# Designing a minibinder for a bacteriophage protein

A tyrosine stands out at one end of this site, offering a broad aromatic ring and a hydroxyl group. The site is largely helical and belongs to a bacteriophage protein from Pseudomonadota, shown here as a sequence that may be just one domain. The binder is an 86-residue miniprotein.

Target sequence: MSTLEALRFVLDDPRTPEIIRHHVVDALQYALRNYGQVFTAKEVEWIAQWDDARLPLSARKELERREPTVALR

Starting binder: SKEIEEIMEEIAKNAGDNEDWQEVLRALREFYEEVKGKSEQFREVLLFLLRLAKDAVKVITDPELIKNLKNLIESFLKDLRKAANQ

Predicted complex (target, then binder):
């Protein structure tokens, strides 16, 4: 099971408590900022589409870091 | 390391005999031992995962959700191990 699949199972599950969602988001944002290379391009692109102000911004910055001359759609 | 060990003890206390929580704790301990002599940069990501597990073990009782959270933590640790060994 990939990290992307595991994230979907936890964050999309309505039973996941909000405090746990916040911990997952915090850990993911830290990893994106400091260890972005642990995630595949597909994983970062998926996170960039999320409806959370912190994570999509962090994910878009990581995509720009990887390909600064290519415009993102 | 004192904060890490204290959080692991708290997880162990609340995990009881639950096999999935015990696997999470074992995976976190193994990662800690693997990286503590290599790089400080992984300490902070480990702390985020430990804080997640500490709160989860106290509030989550649904077995399927426990298993999903175990899978997330184990997958995240697998990716971090790849980065730590590169």

Every complex here is a model, and every binding outcome is a prediction drawn from those models, not a measurement.

The binder initially meets the target mainly through helices 3 and 4. Helix 3 runs from the target's Tyr35 past Tyr30 and His23 to Ile20, while helix 4 reaches from the target's Arg15 to Thr3. Each trial makes substitutions in the best binder so far, called the baseline, and is compared with it.

## Trial 1: p.Asp79Gln/p.Ala83Met

Would p.Asp79Gln/p.Ala83Met be expected to raise or lower binding?

Prediction: Lower it, most likely, so the baseline stays.

In helix 4, binder Asp79 hydrogen-bonds to target Thr3, and binder Ala83 grazes target Val38. Both replacements are longer and might fit poorly, but the variant cannot be placed reliably, and neither can be blamed individually.

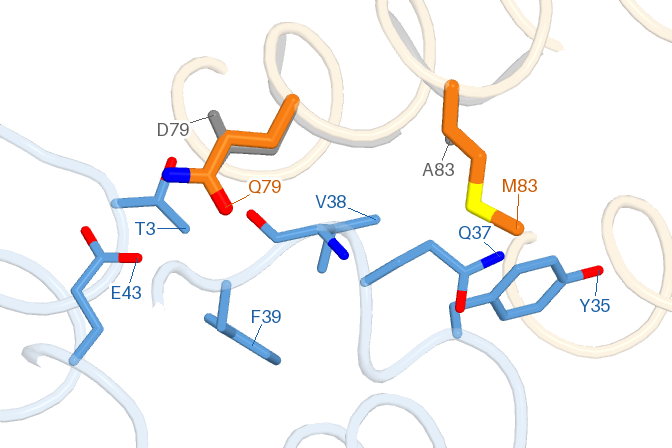
p.Asp79Gln/p.Ala83Met near target Thr3, Val38 and Glu43, with old side chains gray, new ones orange and target residues blue. Dashes in these pictures mark polar contacts in a single prediction; the text goes by what most predictions agree on, which may be fewer bonds.

## Trial 2: p.Leu72Ile/p.Leu80Lys

A colleague asks whether p.Leu72Ile/p.Leu80Lys binds better or worse than the baseline. What is your opinion?

Prediction: Worse, and the pair is dropped.

Binder Leu72, in helix 4, nestles among target Ala6, Leu7, Val10 and Val24, while binder Leu80 has no consistent partner. The variant's placement is uncertain. Isoleucine's different branching may be responsible, though the added lysine could also matter.

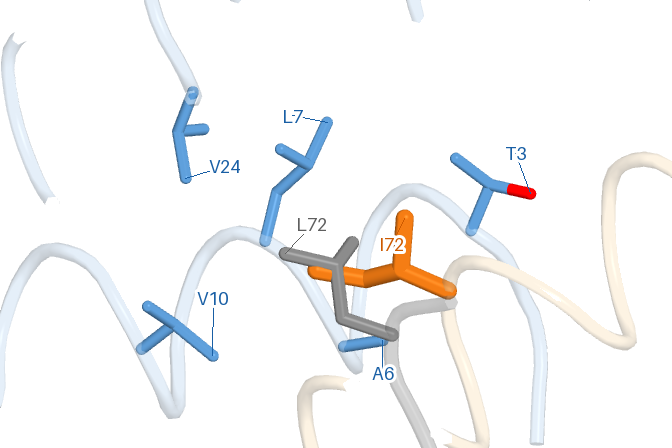
p.Leu72Ile, laid onto the earlier design's pose, near target Ala6, Leu7, Val10 and Val24.

## Trial 3: p.Glu64Asp

p.Glu64Asp: keep or toss, binding-wise?

Prediction: Keep; modeled binding improves, making this the baseline.

Binder Glu64, early in helix 4, forms a salt bridge with Arg15 in a target loop. Aspartate keeps the charge but is shorter and only brushes that arginine. The contacts do not explain the gain, although they suggest this bridge is dispensable.

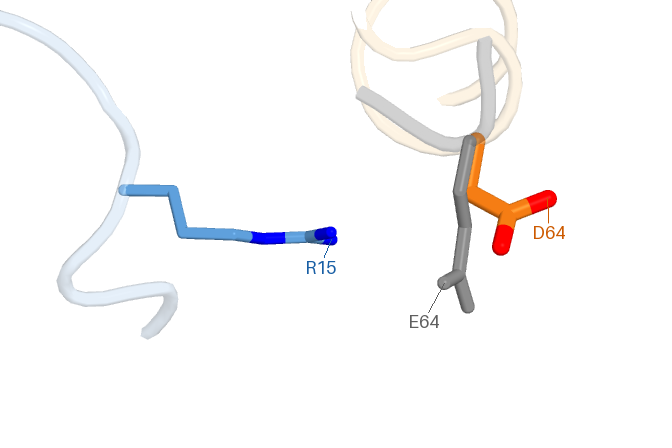
p.Glu64Asp beside target Arg15.

## Trial 4: p.Phe48Lys

Does p.Phe48Lys disrupt or promote association with the target?

Prediction: Association is promoted, and Lys48 joins the baseline.

Binder Phe48, in helix 3, lies against target Asp26, Ala27 and Tyr30. Lysine preserves those contacts and adds a salt bridge to Asp26. It probably suits this mixed surface because its hydrocarbon stem can pack while its charged tip pairs with the acid.

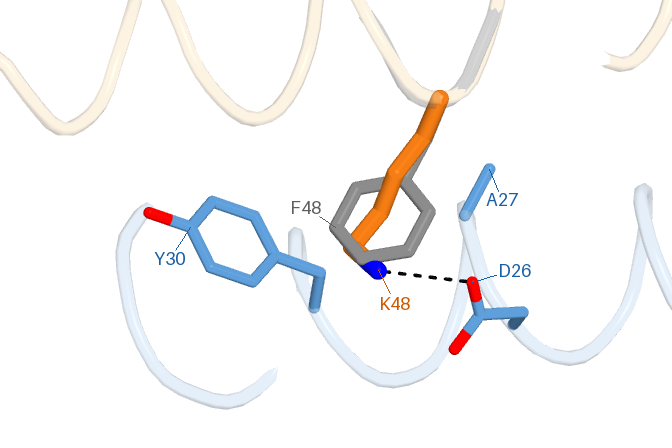
p.Phe48Lys with target Asp26, Ala27 and Tyr30.

## Trial 5: p.Leu52Tyr/p.Phe76Met

Would p.Leu52Tyr/p.Phe76Met make a stronger or a weaker candidate?

Prediction: Much weaker, it seems, so neither is kept.

Binder Leu52, in helix 3, rests on target Ile20, His23 and Val24. In the current baseline, Phe76 of helix 4 covers target Ala27, Leu28, Ala31 and Phe39. No dependable arrangement emerges for the variant. Tyrosine may crowd the first patch, methionine may underfill the second, or both.

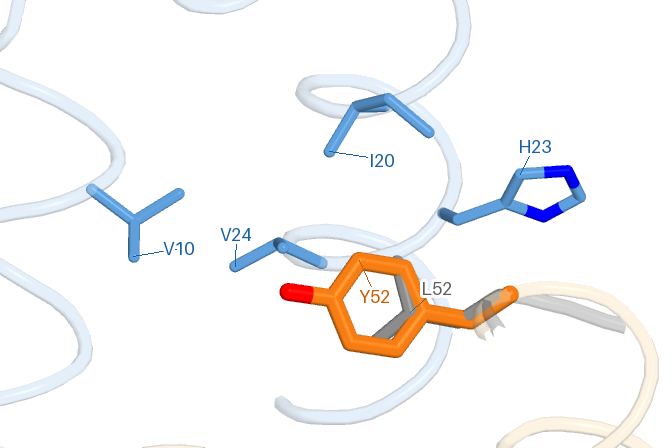
p.Leu52Tyr near target Ile20, His23 and Val24.

## Trial 6: p.Phe76Pro

Is p.Phe76Pro better, worse or a tie?

Prediction: Far worse, and Phe76 stays.

The model no longer settles on a binding position. Proline removes the ring that covers the nonpolar patch around target Leu28, and it cannot donate the backbone hydrogen bond a helix needs. Lost packing and a distorted helix 4 are both plausible causes.

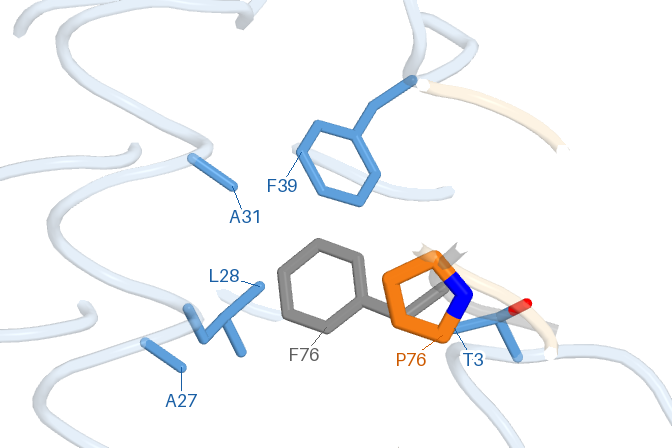
p.Phe76Pro near target Ala27, Leu28, Ala31 and Phe39.

## Trial 7: p.Arg51Asn

Would p.Arg51Asn be expected to raise or lower binding?

Prediction: Neither; binding is likely about unchanged, so Arg51 stays.

Binder Arg51, in helix 3, only skims target His23, as does asparagine. Arginine's length and charge apparently contribute little here.

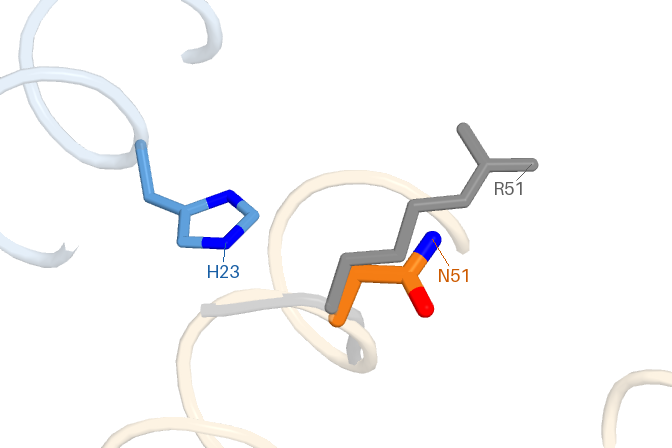
p.Arg51Asn beside target His23.

## Trial 8: p.Arg51Tyr/p.Leu52Glu

Your colleague wonders how p.Arg51Tyr/p.Leu52Glu compares with the baseline. What would you say?

Prediction: It binds far more poorly and is set aside.

Binder Tyr51 remains marginal to target His23. Binder Glu52 still touches target His23 and Val24 but loses Ile20. Elsewhere, binder Phe76 leaves target Leu28, while binder Val59 and Leu65 reach target Pro17 and Asp13, respectively. A charge against nonpolar residues is the likelier cost, though this pair cannot isolate it.

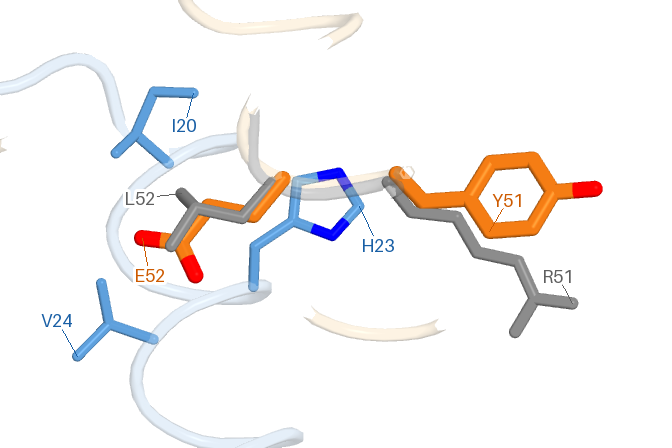
p.Arg51Tyr/p.Leu52Glu with target Ile20, His23 and Val24.

## Trial 9: p.Leu72Arg

For binding, is p.Leu72Arg one to keep or toss?

Prediction: Toss; expected binding worsens sharply.

Arginine brings a long, charged side chain to the hydrophobic pocket lined by target Ala6, Leu7, Val10 and Val24. The resulting complex is too uncertain to interpret, but both bulk and charge probably fit badly.

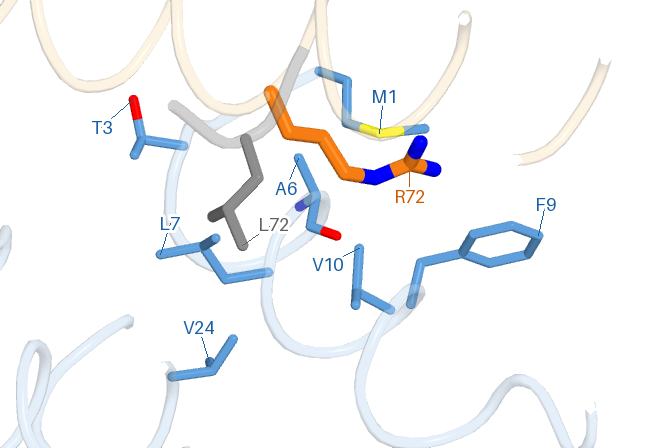
p.Leu72Arg near target Ala6, Leu7, Val10 and Val24.

## Trial 10: p.Phe42Trp

Does p.Phe42Trp help or hinder association?

Prediction: Association is essentially unaffected, and Phe42 stays.

In helix 3, either aromatic residue leans on target Tyr35 and makes a backbone hydrogen bond with it. The larger ring finds no new partner. Binder Leu65 gains target Asp13 and binder Gln41 loses packing with target Asn34, with no evident net effect.

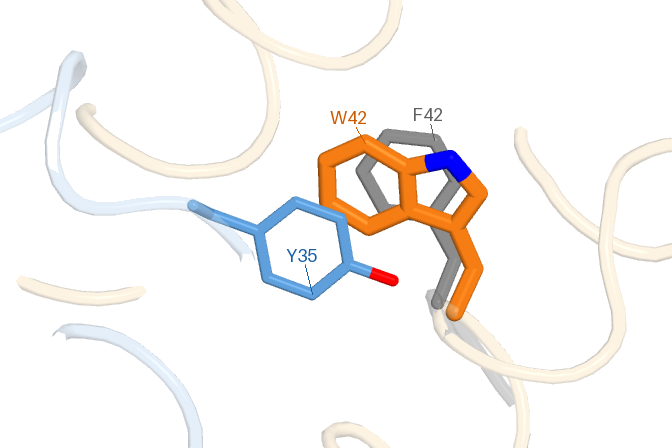
p.Phe42Trp beside target Tyr35.

## Trial 11: p.Arg51His

Would p.Arg51His make a stronger or a weaker candidate?

Prediction: Neither; it seems equivalent and is not adopted.

Histidine, like arginine and asparagine, makes only glancing contact with target His23. Binder position 51 appears to be a tolerant spot on the rim.

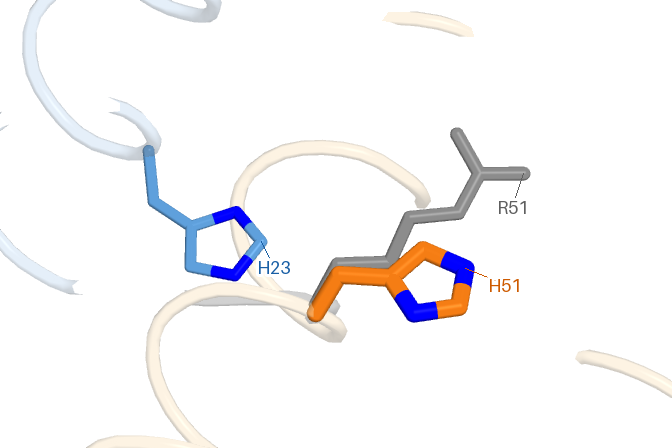
p.Arg51His beside target His23.

## Trial 12: p.Gln41Thr/p.Leu80Ile

Which tag fits p.Gln41Thr/p.Leu80Ile: better, worse or tie?

Prediction: Better, and both enter the baseline.

In helix 3, binder Gln41 touches target Asn34 and Tyr35. Threonine keeps that packing and the backbone bond to Tyr35, trades a hydrogen bond to Asn34 for another to Tyr35, and reaches target Tyr30. Binder Leu80 by now touches target Tyr35, as does its replacement. Binder Ala83 joins them there, while binder Asp79 loses target Val38. A closer fit around Tyr35 may explain the gain, but the credit cannot be divided.

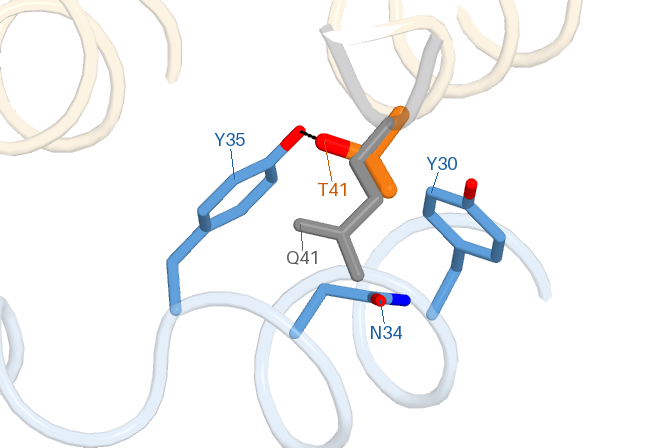
p.Gln41Thr with target Tyr30, Asn34 and Tyr35.

## Trial 13: p.Leu52Glu

Would p.Leu52Glu alone be expected to raise or lower binding?

Prediction: Lower it greatly, so Leu52 stays.

The variant has no trustworthy placement. Target Ile20 and Val24 suit leucine but offer a carboxylate nothing in exchange for the water it would shed. This suggests that glutamate alone could account for the loss in trial 8.

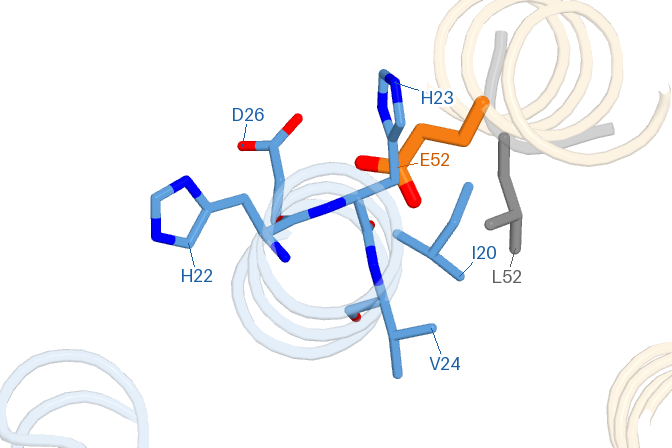
p.Leu52Glu, laid onto the earlier design's pose, near target Ile20, His23 and Val24.

## Trial 14: p.Leu72Ile

A colleague wants your view: does p.Leu72Ile alone bind more strongly or more poorly?

Prediction: Far more poorly, and it is discarded.

Binder Ile72 retains target Ala6, Leu7 and Val10 but misses Val24. Binder Ser75 loses its backbone-mediated hydrogen bonds with target Thr3, and binder Asn71 leaves target Met1. New contacts, from binder Phe76 to target Thr3 and Leu7 and from binder Asp79 to target Val38, do not compensate. Isoleucine matches leucine in size but branches nearer the backbone, so shape seems to matter here.

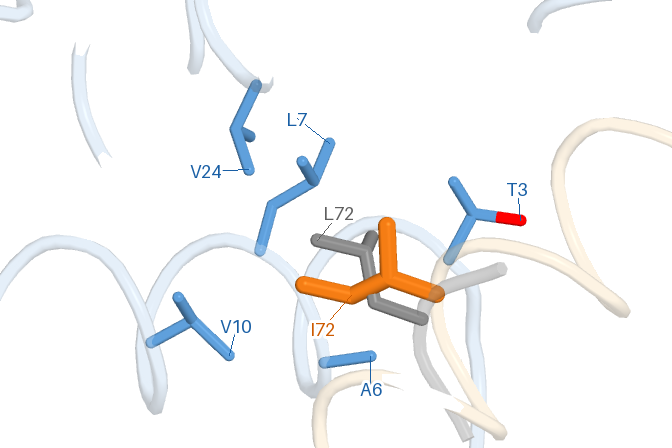
p.Leu72Ile with target Thr3, Ala6, Leu7, Val10 and Val24.

## Trial 15: p.Leu65Phe

p.Leu65Phe: keep or toss?

Prediction: Toss; computed binding falls steeply.

Binder Leu65, early in helix 4, lies against target Arg15. With phenylalanine, the binding position becomes uncertain. The rigid ring may be too large for the space beside this target loop.

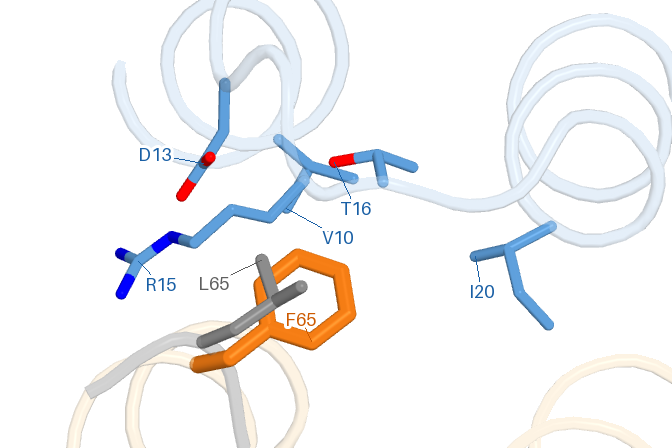
p.Leu65Phe near target Asp13, Arg15 and Thr16.

## Trial 16: p.Leu65Ile

Does p.Leu65Ile disrupt or promote association?

Prediction: Neither appreciably, so Leu65 stays.

Isoleucine maintains the contact with target Arg15, although binder Leu52 slips away from target Ile20. Unlike position 72, this spot accepts either branching pattern, consistent with size being the limit.

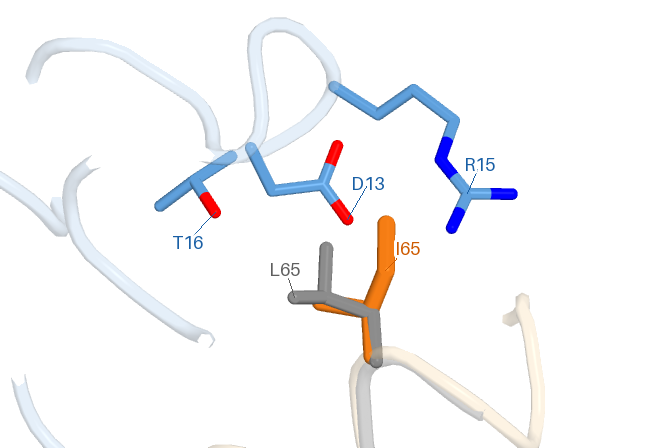
p.Leu65Ile with target Asp13, Arg15 and Thr16.

## Trial 17: p.Leu72Glu

Would p.Leu72Glu make a stronger or a weaker candidate?

Prediction: Much weaker, it seems, and Leu72 stays.

No convincing complex emerges. Burying an acid among target Ala6, Leu7, Val10 and Val24 is probably costly. With both charges and isoleucine faring badly, the pocket appears to need leucine's shape as well as its hydrophobicity.

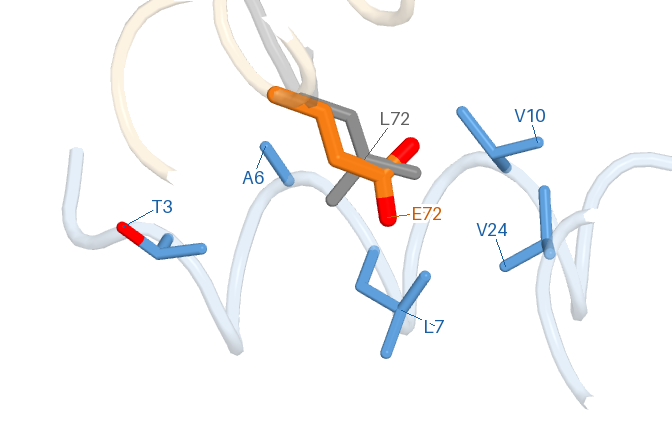
p.Leu72Glu near target Ala6, Leu7, Val10 and Val24.

## Trial 18: p.Thr41Ser

Is p.Thr41Ser better, worse or a tie?

Prediction: Roughly a tie, so Thr41 stays.

Serine preserves the packing against target Tyr30 and Tyr35 and the hydrogen bonding to Tyr35, but no longer touches target Asn34. Threonine's extra methyl group seems dispensable, while the shared hydroxyl may be the useful feature.

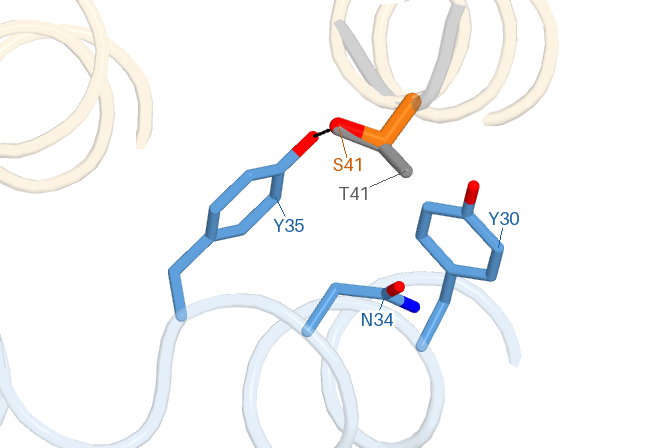
p.Thr41Ser with target Tyr30, Asn34 and Tyr35.

## Trial 19: p.Val45Phe/p.Ala56Gly

Would p.Val45Phe/p.Ala56Gly be expected to raise or lower binding?

Prediction: Raise it, most likely, and both are kept.

In helix 3, binder Val45 touches target Tyr30 and Tyr35, and phenylalanine extends that coverage to target Ala27 and Ala31. Binder position 56 just grazes target Ile20 as either alanine or glycine. The ring plausibly fills spare nonpolar space, though neither substitution is tested alone.

Other contacts shift too. Binder Thr41 gains a backbone bond with target Tyr30, and binder Val59 and Asp79 reach target Pro17 and Val38, respectively. Binder Leu69 leaves target Val10, binder Phe76 leaves target Ala27, and binder Ser75 loses a backbone bond to target Thr3.

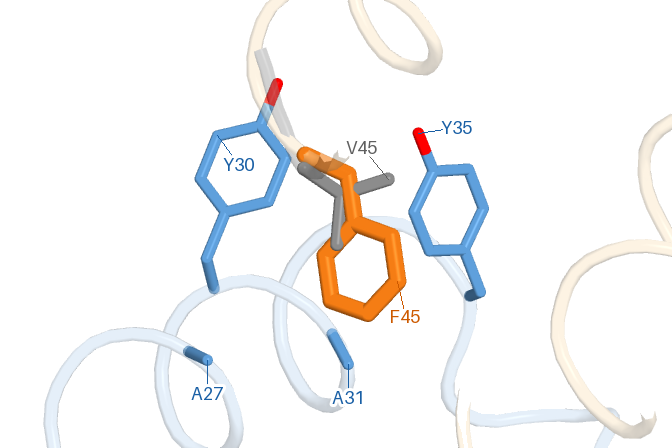
p.Val45Phe with target Ala27, Tyr30, Ala31 and Tyr35.

## The overall best design

The best design carries p.Gln41Thr/p.Val45Phe/p.Phe48Lys/p.Ala56Gly/p.Glu64Asp/p.Leu80Ile. It is predicted to bind far better than the starting binder, and its interface is modeled with confidence.

Final binder: SKEIEEIMEEIAKNAGDNEDWQEVLRALREFYEEVKGKSETFREFLLKLLRLAKDGVKVITDPDLIKNLKNLIESFLKDIRKAANQ

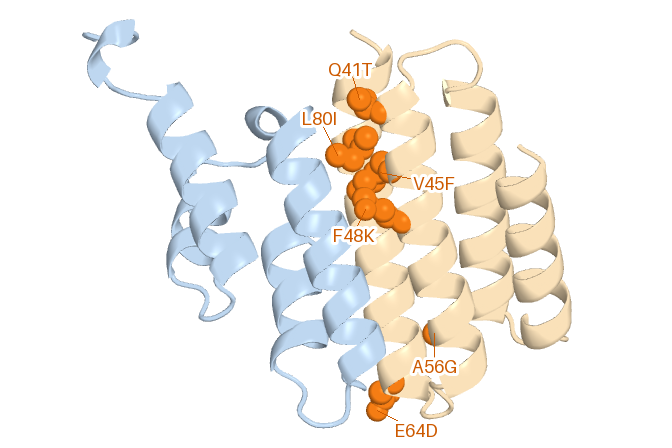
The final complex, with the target pale blue, the binder pale orange and side chains that differ from the start as orange spheres.

## What this target wants from a binder

The predictions favor a closely fitted hydrophobic center: binder Leu72 among target Ala6, Leu7, Val10 and Val24, binder Leu52 against target Ile20 and Val24, and binder Phe76 against target Leu28. Around target Tyr30 and Tyr35, they favor a small hydroxyl-bearing residue at binder position 41 and aromatics at 42 and 45, with the evidence for Thr41 and Phe45 coming from paired substitutions.

At the edges, they favor lysine at binder position 48 to pair with target Asp26, leucine or isoleucine at 65 beside target Arg15, and aspartate over glutamate at 64. Position 51 seems permissive. The final model also retains polar links from binder Asp55 to target His23, binder Asp62 to target Arg15, and binder Ser75 and Asp79 to target Thr3, none tested in isolation.

The predictions argue against glutamate at binder position 52, either charge or isoleucine at 72, proline at 76 and a bulky ring at 65.